Engineer: A tyrosine on the first helix marks this site on our target, a tetratricopeptide repeat protein from Actinomycetes. The binder is a nanobody.

Target: MGILEEYERGKLFFEYGDYITAAKILEPVVAESPDDVAPRLMLARAYYHSAQLRKSERELRLILDHDPAEHYAHLMLGRCLQRQSRHDEAQPHLRIAQAMGI

Starting binder: EVQLLESGGGEVQPGGSLRLSCAASGFNMGFYDMSWYRQAPGKQREWVSTIYSFANPKYAESVKGRFTISRDNAKNTLYLQMSSLRAEDTAVYYCATDDEFAVDFDFDAKLYWGQGTLVTVKP

This is the structural model for those sequences.
């Protein structure tokens, strides 16, 4: 099964609310296309909603390494850090997201 | 803020061609899946095509071989080249970012639809 079919299958499980399965499907998709933001962001969203917060944080930081101005990655990373009670670390990211209108 | 502005619609004869444009601002469209949808009068909005950063584009069966999606990331602009147009292609065409059906609103990028551009294929 091709990478695009697996990406779309992962998105379908995400839409269904099966975030654990979505993450499992998306992990090899991201591994095969590691520089692409869309699959990695979807994986980070799946980890976030399945409470795999350290995994979500890792993926979001990789997105920000590639594009430091990515607004939604900053927002999600800020919220991910808040859920881990790391409030001082969260604030710069949340401020960046707010400044860009989200 | 995120904005999408479609243009290039108009009236054409059957068999004719049009090129639609979608100018994006407020985000780098090259990082996202970008799609075209259309809505004919009295019908539900239907998916037309999606372009990806990592894979070949996908098309609805009804437009395969006739429509080509592309984008120019330097201009932050999405395109739909339509050829061999038919009466059933008459619709308002919308460009969109990301999947409008995301379940979790807490981290939805606001899903943005443009205002649309009308394509009319004469009978």
């Amino acid at each position: 099964m091709g990478i695009l079919e697996e990406y779309e299958r992962g998105k379908l499980f995400f839409e269904y609310g099966d975030y654990i399965t979505a993450a499992k499907i998306l992990e090899p998709v991201v591994a095969e296309s590691p520089d692409d933001v869309a699959p990695r962001l979807m994986l980070a969203r799946a980890y976030y909603h399945s409470a795999q917060l350290r995994k979500s944080e890792r993926e979001l930081r990789l997105i920000l390494d590639h594009d430091p101005a990515e607004h939604y990655a900053h927002l999600m990373l800020g919220r991910c850090l808040q859920r881990q009670s790391r409030h001082d670390e969260a604030q710069p990211h949340l401020r960046i997201a707010q400044a860009m209108g989200i | 803020e995120v904005q999408l502005l479609e243009s290039g619609g108009g009236e054409v004869q059957p068999g004719g061609s049009l090129r639609l444009s979608c100018a994006a601002s407020g985000f780098n469209m090259g990082f996202y899946d970008m799609s075209w949808y259309r809505q004919a009068p009295g019908k539900q909005r239907e998916w037309v095509s999606t372009i990806y950063s990592f894979a070949n584009p996908k098309y609805a069966e009804s437009v395969k071989g006739r429509f080509t999606i592309s984008r120019d990331n330097a201009k932050n602009t999405l395109y739909l080249q339509m050829s061999s147009l038919r009466a059933e292609d008459t619709a308002v065409y919308y460009c969109a970012t990301d999947d409008e059906f995301a379940v979790d609103f807490d981290f939805d990028a606001k899903l943005y639809w443009g205002q649309g551009t009308l394509v009319t294929v004469k009978p």

Analyst: All structures and binding changes here are computed, not measured, and numbering is sequential along each chain, without an antibody scheme. That tyrosine, target Y7, meets binder D33 in CDR1 and Y52 and F54 in CDR2. The best design so far is the reference.

Engineer: Does the Y32W+F54V variant retain less affinity than the start?

Analyst: Yes, it is predicted to retain less. Binder Y32 hydrogen-bonds to target E70, and F54 rests against target L4, Y7, D36 and P39. The variant cannot be placed reliably, but tryptophan lacks the hydroxyl and valine covers less surface, so either may hurt.

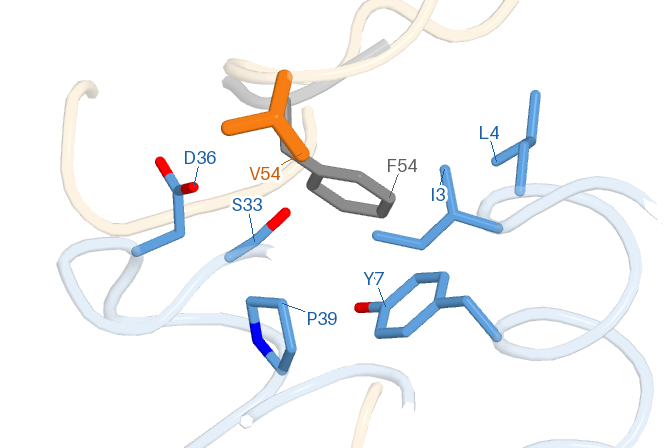
F54V is overlaid on the earlier pose near target L4, Y7 and P39, with the old side chain gray, the new orange and target residues blue. These views use one predicted model apiece and draw its polar contacts as dashes; a bond that most other predictions lack is treated as absent in the text.

Engineer: Would V103R+D106F tighten or loosen the grip?

Analyst: Loosen it, by prediction. In CDR3, V103 has no lasting contact and D106 only grazes target Y48. The variant's placement is uncertain, and those contacts don't explain the loss.

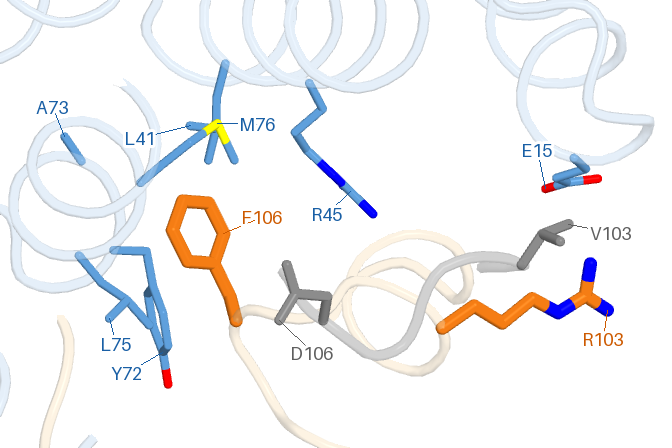
V103R+D106F is overlaid on the earlier pose near target E15, R45 and Y72.

Engineer: Is F31N+D104I bad news for binding?

Analyst: No, it is predicted to be very good news, and becomes the reference. Binder F31 lies against target V37 and D67. N31 keeps V37, hydrogen-bonds to target D67 and E70, and pairs backbones with target A38. An amide plausibly suits this acidic patch better than a ring. Binder N28 also bonds to D67, and D98 switches its salt bridge from target R45 to K11. I104 finds no stable partner, though neither substitution is tested alone.

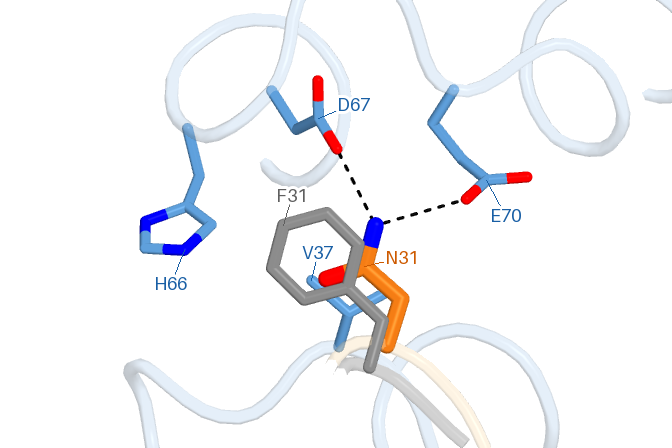
F31N is shown with target V37, D67 and E70.

Engineer: How does binding shift, if at all, with F27R+Y52I+D106H+F107E?

Analyst: Sharply downward in the prediction. The variant has no dependable pose. It gives up binder Y52's hydrogen bond to target E8 and F107's ring against target Y48, L75, M76 and R79, but four simultaneous substitutions leave the cause open.

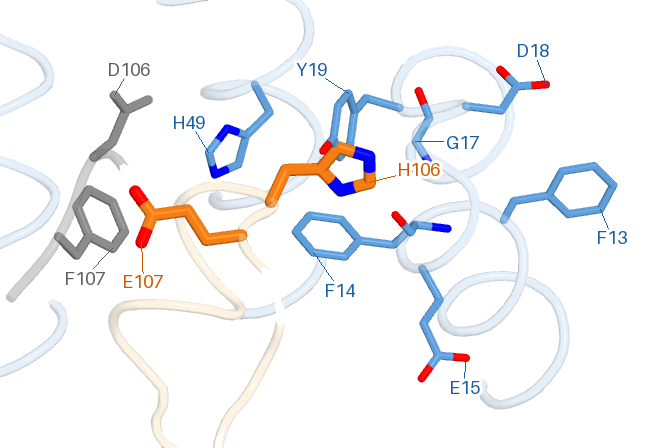
D106H+F107E is overlaid on the earlier pose near target F14, Y19 and H49.

Engineer: Does D106S+F107G+A109P+L111K weaken or strengthen binding?

Analyst: It strengthens predicted binding, and all four carry forward. None of the new residues holds a contact, while D106's packing on target H49 and F107's whole patch are lost. Contacts don't explain the gain; glycine and proline may favor a different CDR3 shape.

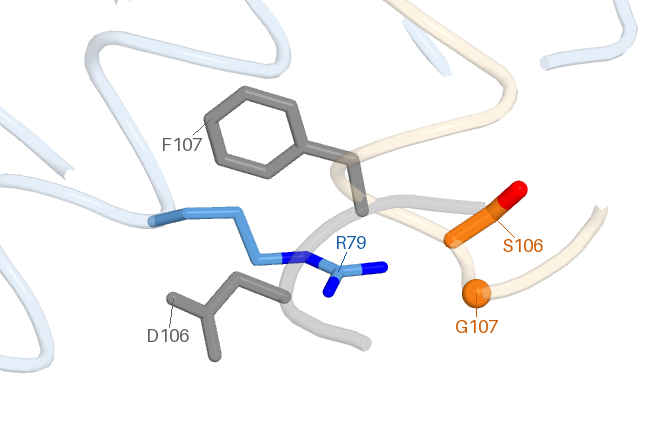
D106S+F107G is shown near target R79, with the old binder overlaid on the new pose.

Engineer: How does F101P+D108R alter recognition of the target?

Analyst: Predicted recognition is about unchanged, so the reference stays. Binder F101 skims target R45, whereas P101 rests on target Y72, and R108 finds no partner. Binder I104 and F105 gain backbone hydrogen bonds without clear benefit.

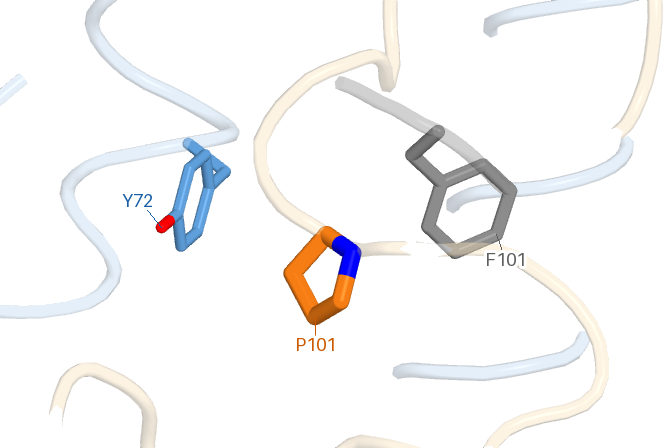
F101P is shown beside target Y72, with the old binder overlaid on the new pose.

Engineer: Does N28T+K58R+F101P+F105G retain less affinity than the reference?

Analyst: Yes, less is expected. T28 loses the hydrogen bond to target D67, and G105 has no side chain to replace the ring against target R45, Y48 and M76. Either loss could matter. R58 still meets target L4, and P101 is unengaged here.

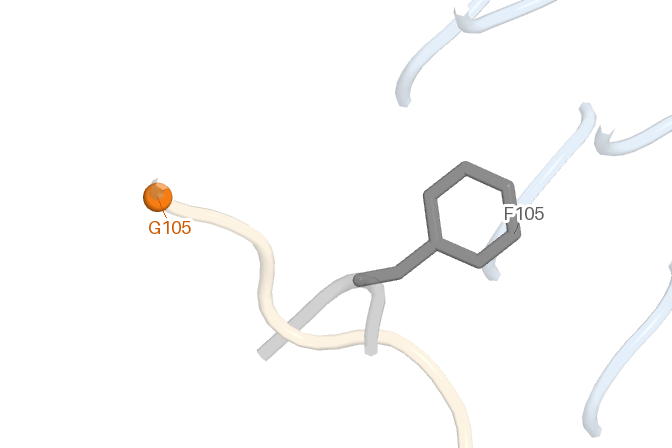
F105G is shown with the old binder overlaid on the new pose and no target residue near enough to draw.

Engineer: Would G26N+Y52I+F54I+F101I tighten or loosen the grip?

Analyst: Loosen it greatly, as modelled, and the pose moves. Both CDR2 isoleucines still touch target Y7, but I52 cannot hydrogen-bond to target E8. Positions 26 and 101 have marginal contacts at most. Hydrophobic bulk alone may be a poor replacement for the CDR2 rings.

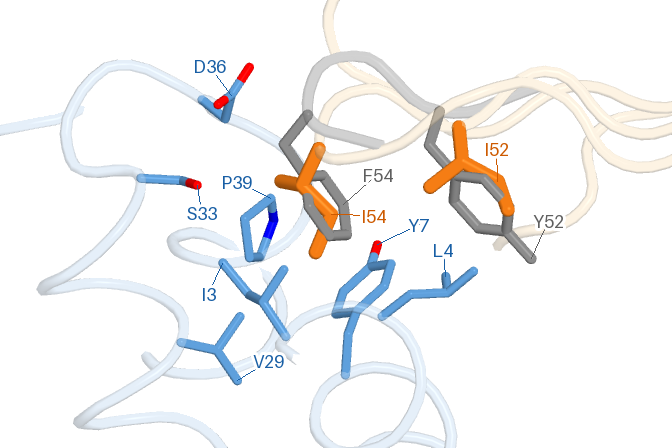
Y52I+F54I is shown with target I3, L4, Y7 and P39.

Engineer: Is K58R+V103K bad news?

Analyst: Neither good nor bad, by prediction, and it isn't kept. Binder R58 lies against target L4 as the similarly long, positive lysine does, and position 103 remains unengaged.

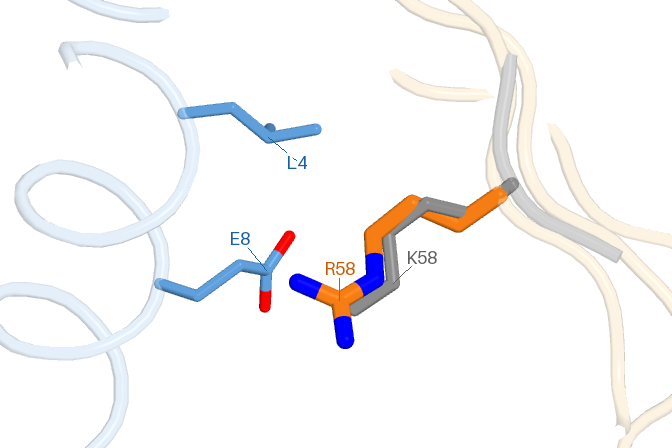
K58R is shown with target L4 and E8.

Engineer: How does binding shift with K58R+F101P?

Analyst: Predicted binding hardly shifts, and the reference stands. R58 keeps target L4 and P101 again meets target Y72. Extra packing by binder I104 and F105 on target M76 and R79 brings no evident gain.

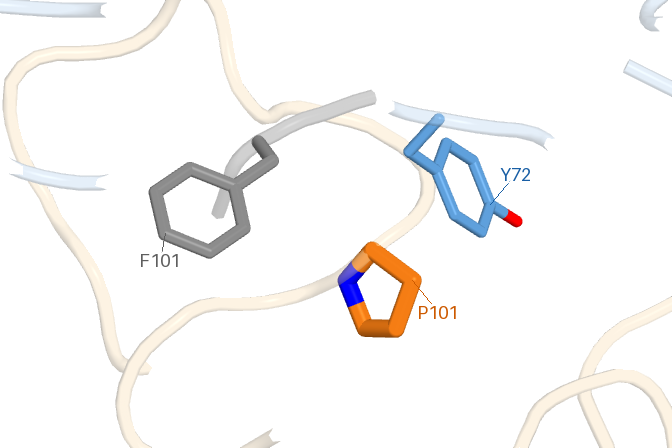
F101P appears beside target Y72, with the old binder overlaid on the new pose.

Engineer: Does N31R+F54R+A102N+S106Y weaken or strengthen binding?

Analyst: It greatly weakens computed binding. No trustworthy pose emerges. Despite the nearby target acids, arginine may be too long to reproduce N31's hydrogen bonds and too polar for F54's largely hydrophobic seat. A102 and S106 have little contact to lose.

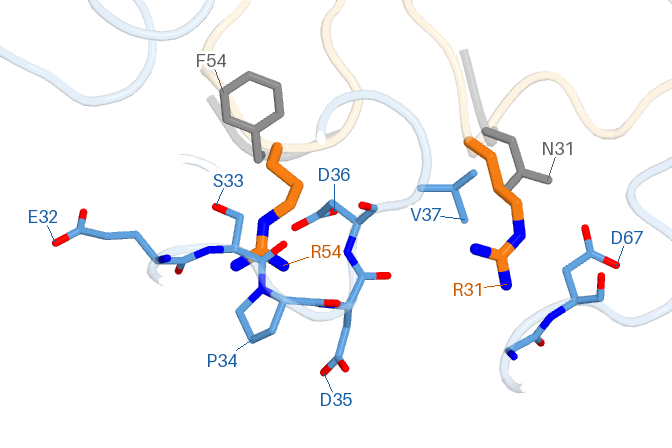
N31R+F54R is overlaid on the earlier pose near target D36, V37 and D67.

Engineer: How does N31E+Y32N+I104V+F105Y alter recognition?

Analyst: Predicted recognition worsens severely. The placement is unreliable, but E31 would plausibly be repelled by target D67 and E70, and N32 lacks the ring that lies against target L41, E70 and Y72. The CDR3 substitutions may contribute too.

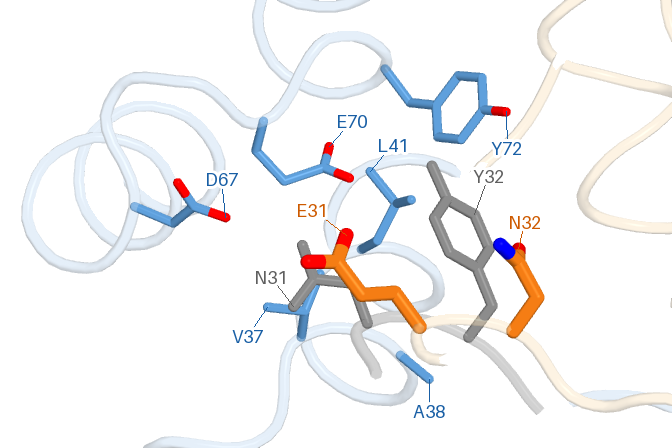
N31E+Y32N is shown with target L41, D67, E70 and Y72.

Engineer: Does K58R+F101P+V103K+F105L retain less affinity?

Analyst: No, it is predicted to hold more, and becomes the reference. Binder F105 covers target R45, Y48 and M76; L105 sits against L75, M76 and R79 and makes a backbone hydrogen bond to target H49. P101 meets target Y72, and I104 engages target L41 and R45. Leucine may fit this helical surface better. The other substitutions are neutral in earlier pairings, which points toward F105L, but the combination could be what counts.

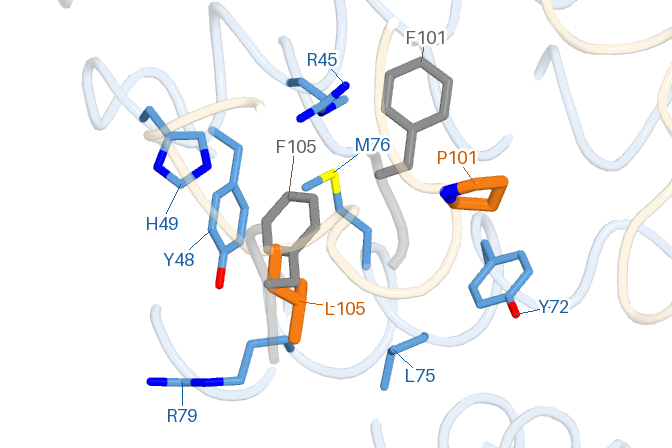
F101P+F105L is shown with target H49, Y72, L75, M76 and R79.

Engineer: Would F27R+S53T+P101A+L105I tighten or loosen the grip?

Analyst: Loosen it considerably, in the prediction. T53 loses serine's hydrogen bond to target D36, I105 keeps only target L75, and binder N28 lets go of target D67. R27 and A101 both contact target Y72. Branching next to the backbone may fit poorly at 53 or 105.

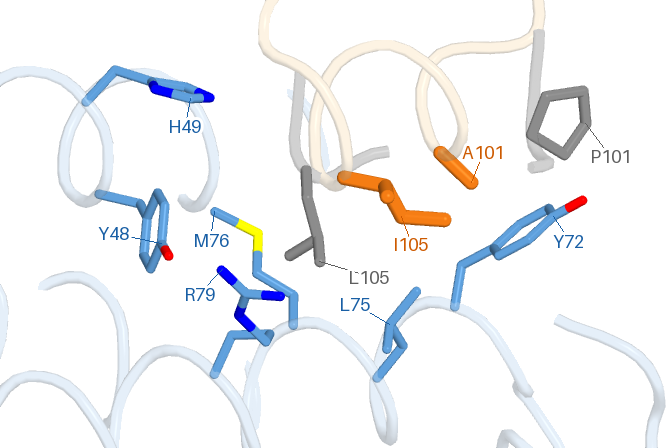
P101A+L105I is shown with target Y72, L75 and M76.

Engineer: Is N28V+L105N+S106H+P109N bad news?

Analyst: Yes, very bad for predicted binding. V28 loses the bond to target D67, and polar N105 merely brushes target R79. In the reference, S106 makes backbone hydrogen bonds to target R45 and H49, and P109 rests on target F14 and E15. These vanish too, so the damage is probably shared.

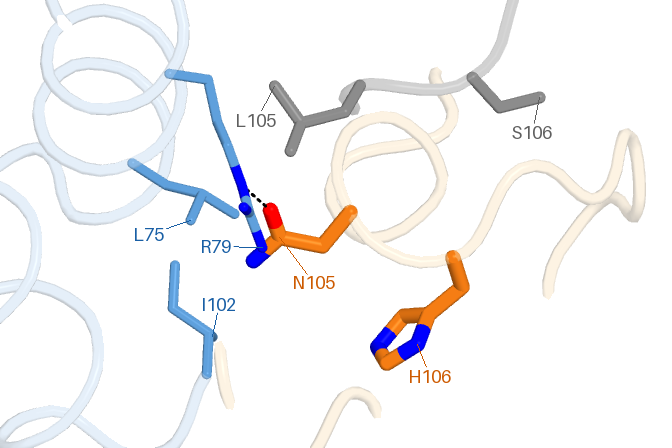
L105N+S106H is shown near target L75 and R79, with the old binder overlaid on the new pose.

Engineer: How does binding shift with P101F+D108P?

Analyst: Downward, as computed. F101 still meets target Y72, and P108 loses only a faint touch on target Y19. However, binder A102 leaves Y72 and I104 leaves target L41, suggesting that relocating the proline disturbs the loop.

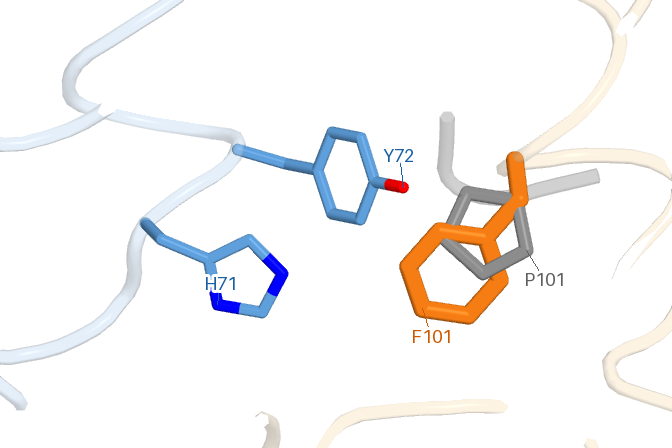
P101F is shown with target H71 and Y72.

Engineer: Does D99W+P101L weaken or strengthen binding?

Analyst: It weakens modelled binding. Binder D99 forms a salt bridge with target R45, while uncharged W99 finds no lasting contact. L101 keeps target Y72. The lost charge pair is a plausible cause, as is losing proline's rigidity.

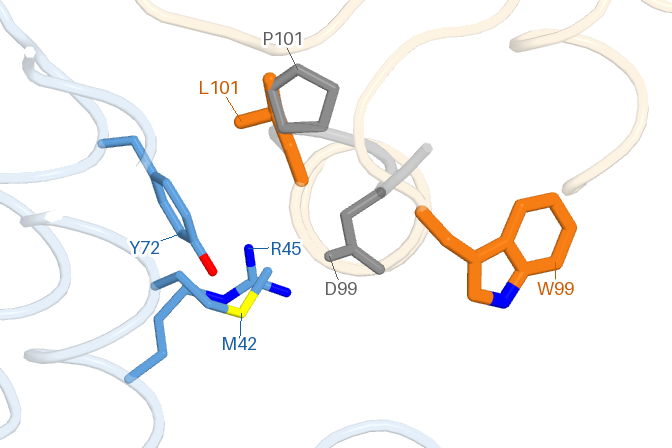
D99W+P101L is shown with target M42, R45 and Y72.

Engineer: How does A55Y+P109M alter recognition?

Analyst: Predicted recognition is essentially unchanged, so neither is kept. Y55 adds target I3 to L4, and M109 keeps target F14 while trading E15 for K11 and M42. Larger side chains seem tolerated here without helping.

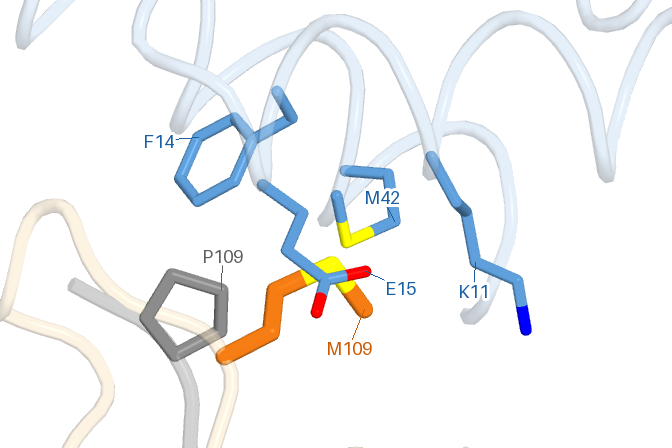
P109M is shown with target K11, F14, E15 and M42.

Engineer: Which design is best overall?

Analyst: The reference from round 13, predicted to bind far better than the start. It carries F31N+K58R+F101P+V103K+D104I+F105L+D106S+F107G+A109P+L111K.

Final binder: EVQLLESGGGEVQPGGSLRLSCAASGFNMGNYDMSWYRQAPGKQREWVSTIYSFANPRYAESVKGRFTISRDNAKNTLYLQMSSLRAEDTAVYYCATDDEPAKILSGDPKKYWGQGTLVTVKP

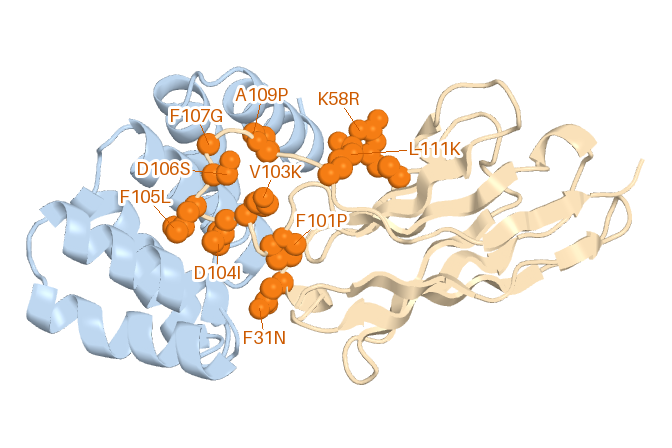
The whole final complex has the target pale blue, the binder pale orange and side chains that differ from the start as orange spheres.

Engineer: What does this target want from a binder?

Analyst: Substitutions come in groups, so individual preferences are inferences. In CDR1, the predictions favor neutral hydrogen-bond donors, N28, N31 and Y32, facing target D67 and E70, with D33 meeting target Y7 and K11. In CDR2, they favor aromatic Y52 and F54 around target L4 and Y7, and small S53 at target D36.

In CDR3, they favor acidic D98 and D99 opposite target K11 and R45, proline at 101 against target Y72, and aliphatic I104 and L105 across target L41, L75 and M76. Small S106 and G107 accompany backbone hydrogen bonds to target H49.

Predicted binding falls in variants that put a charge at binder 31, replace the CDR2 rings, remove the amide at 28 or the acid at 99, or put glycine, asparagine or isoleucine at 105, so those are the substitutions to avoid.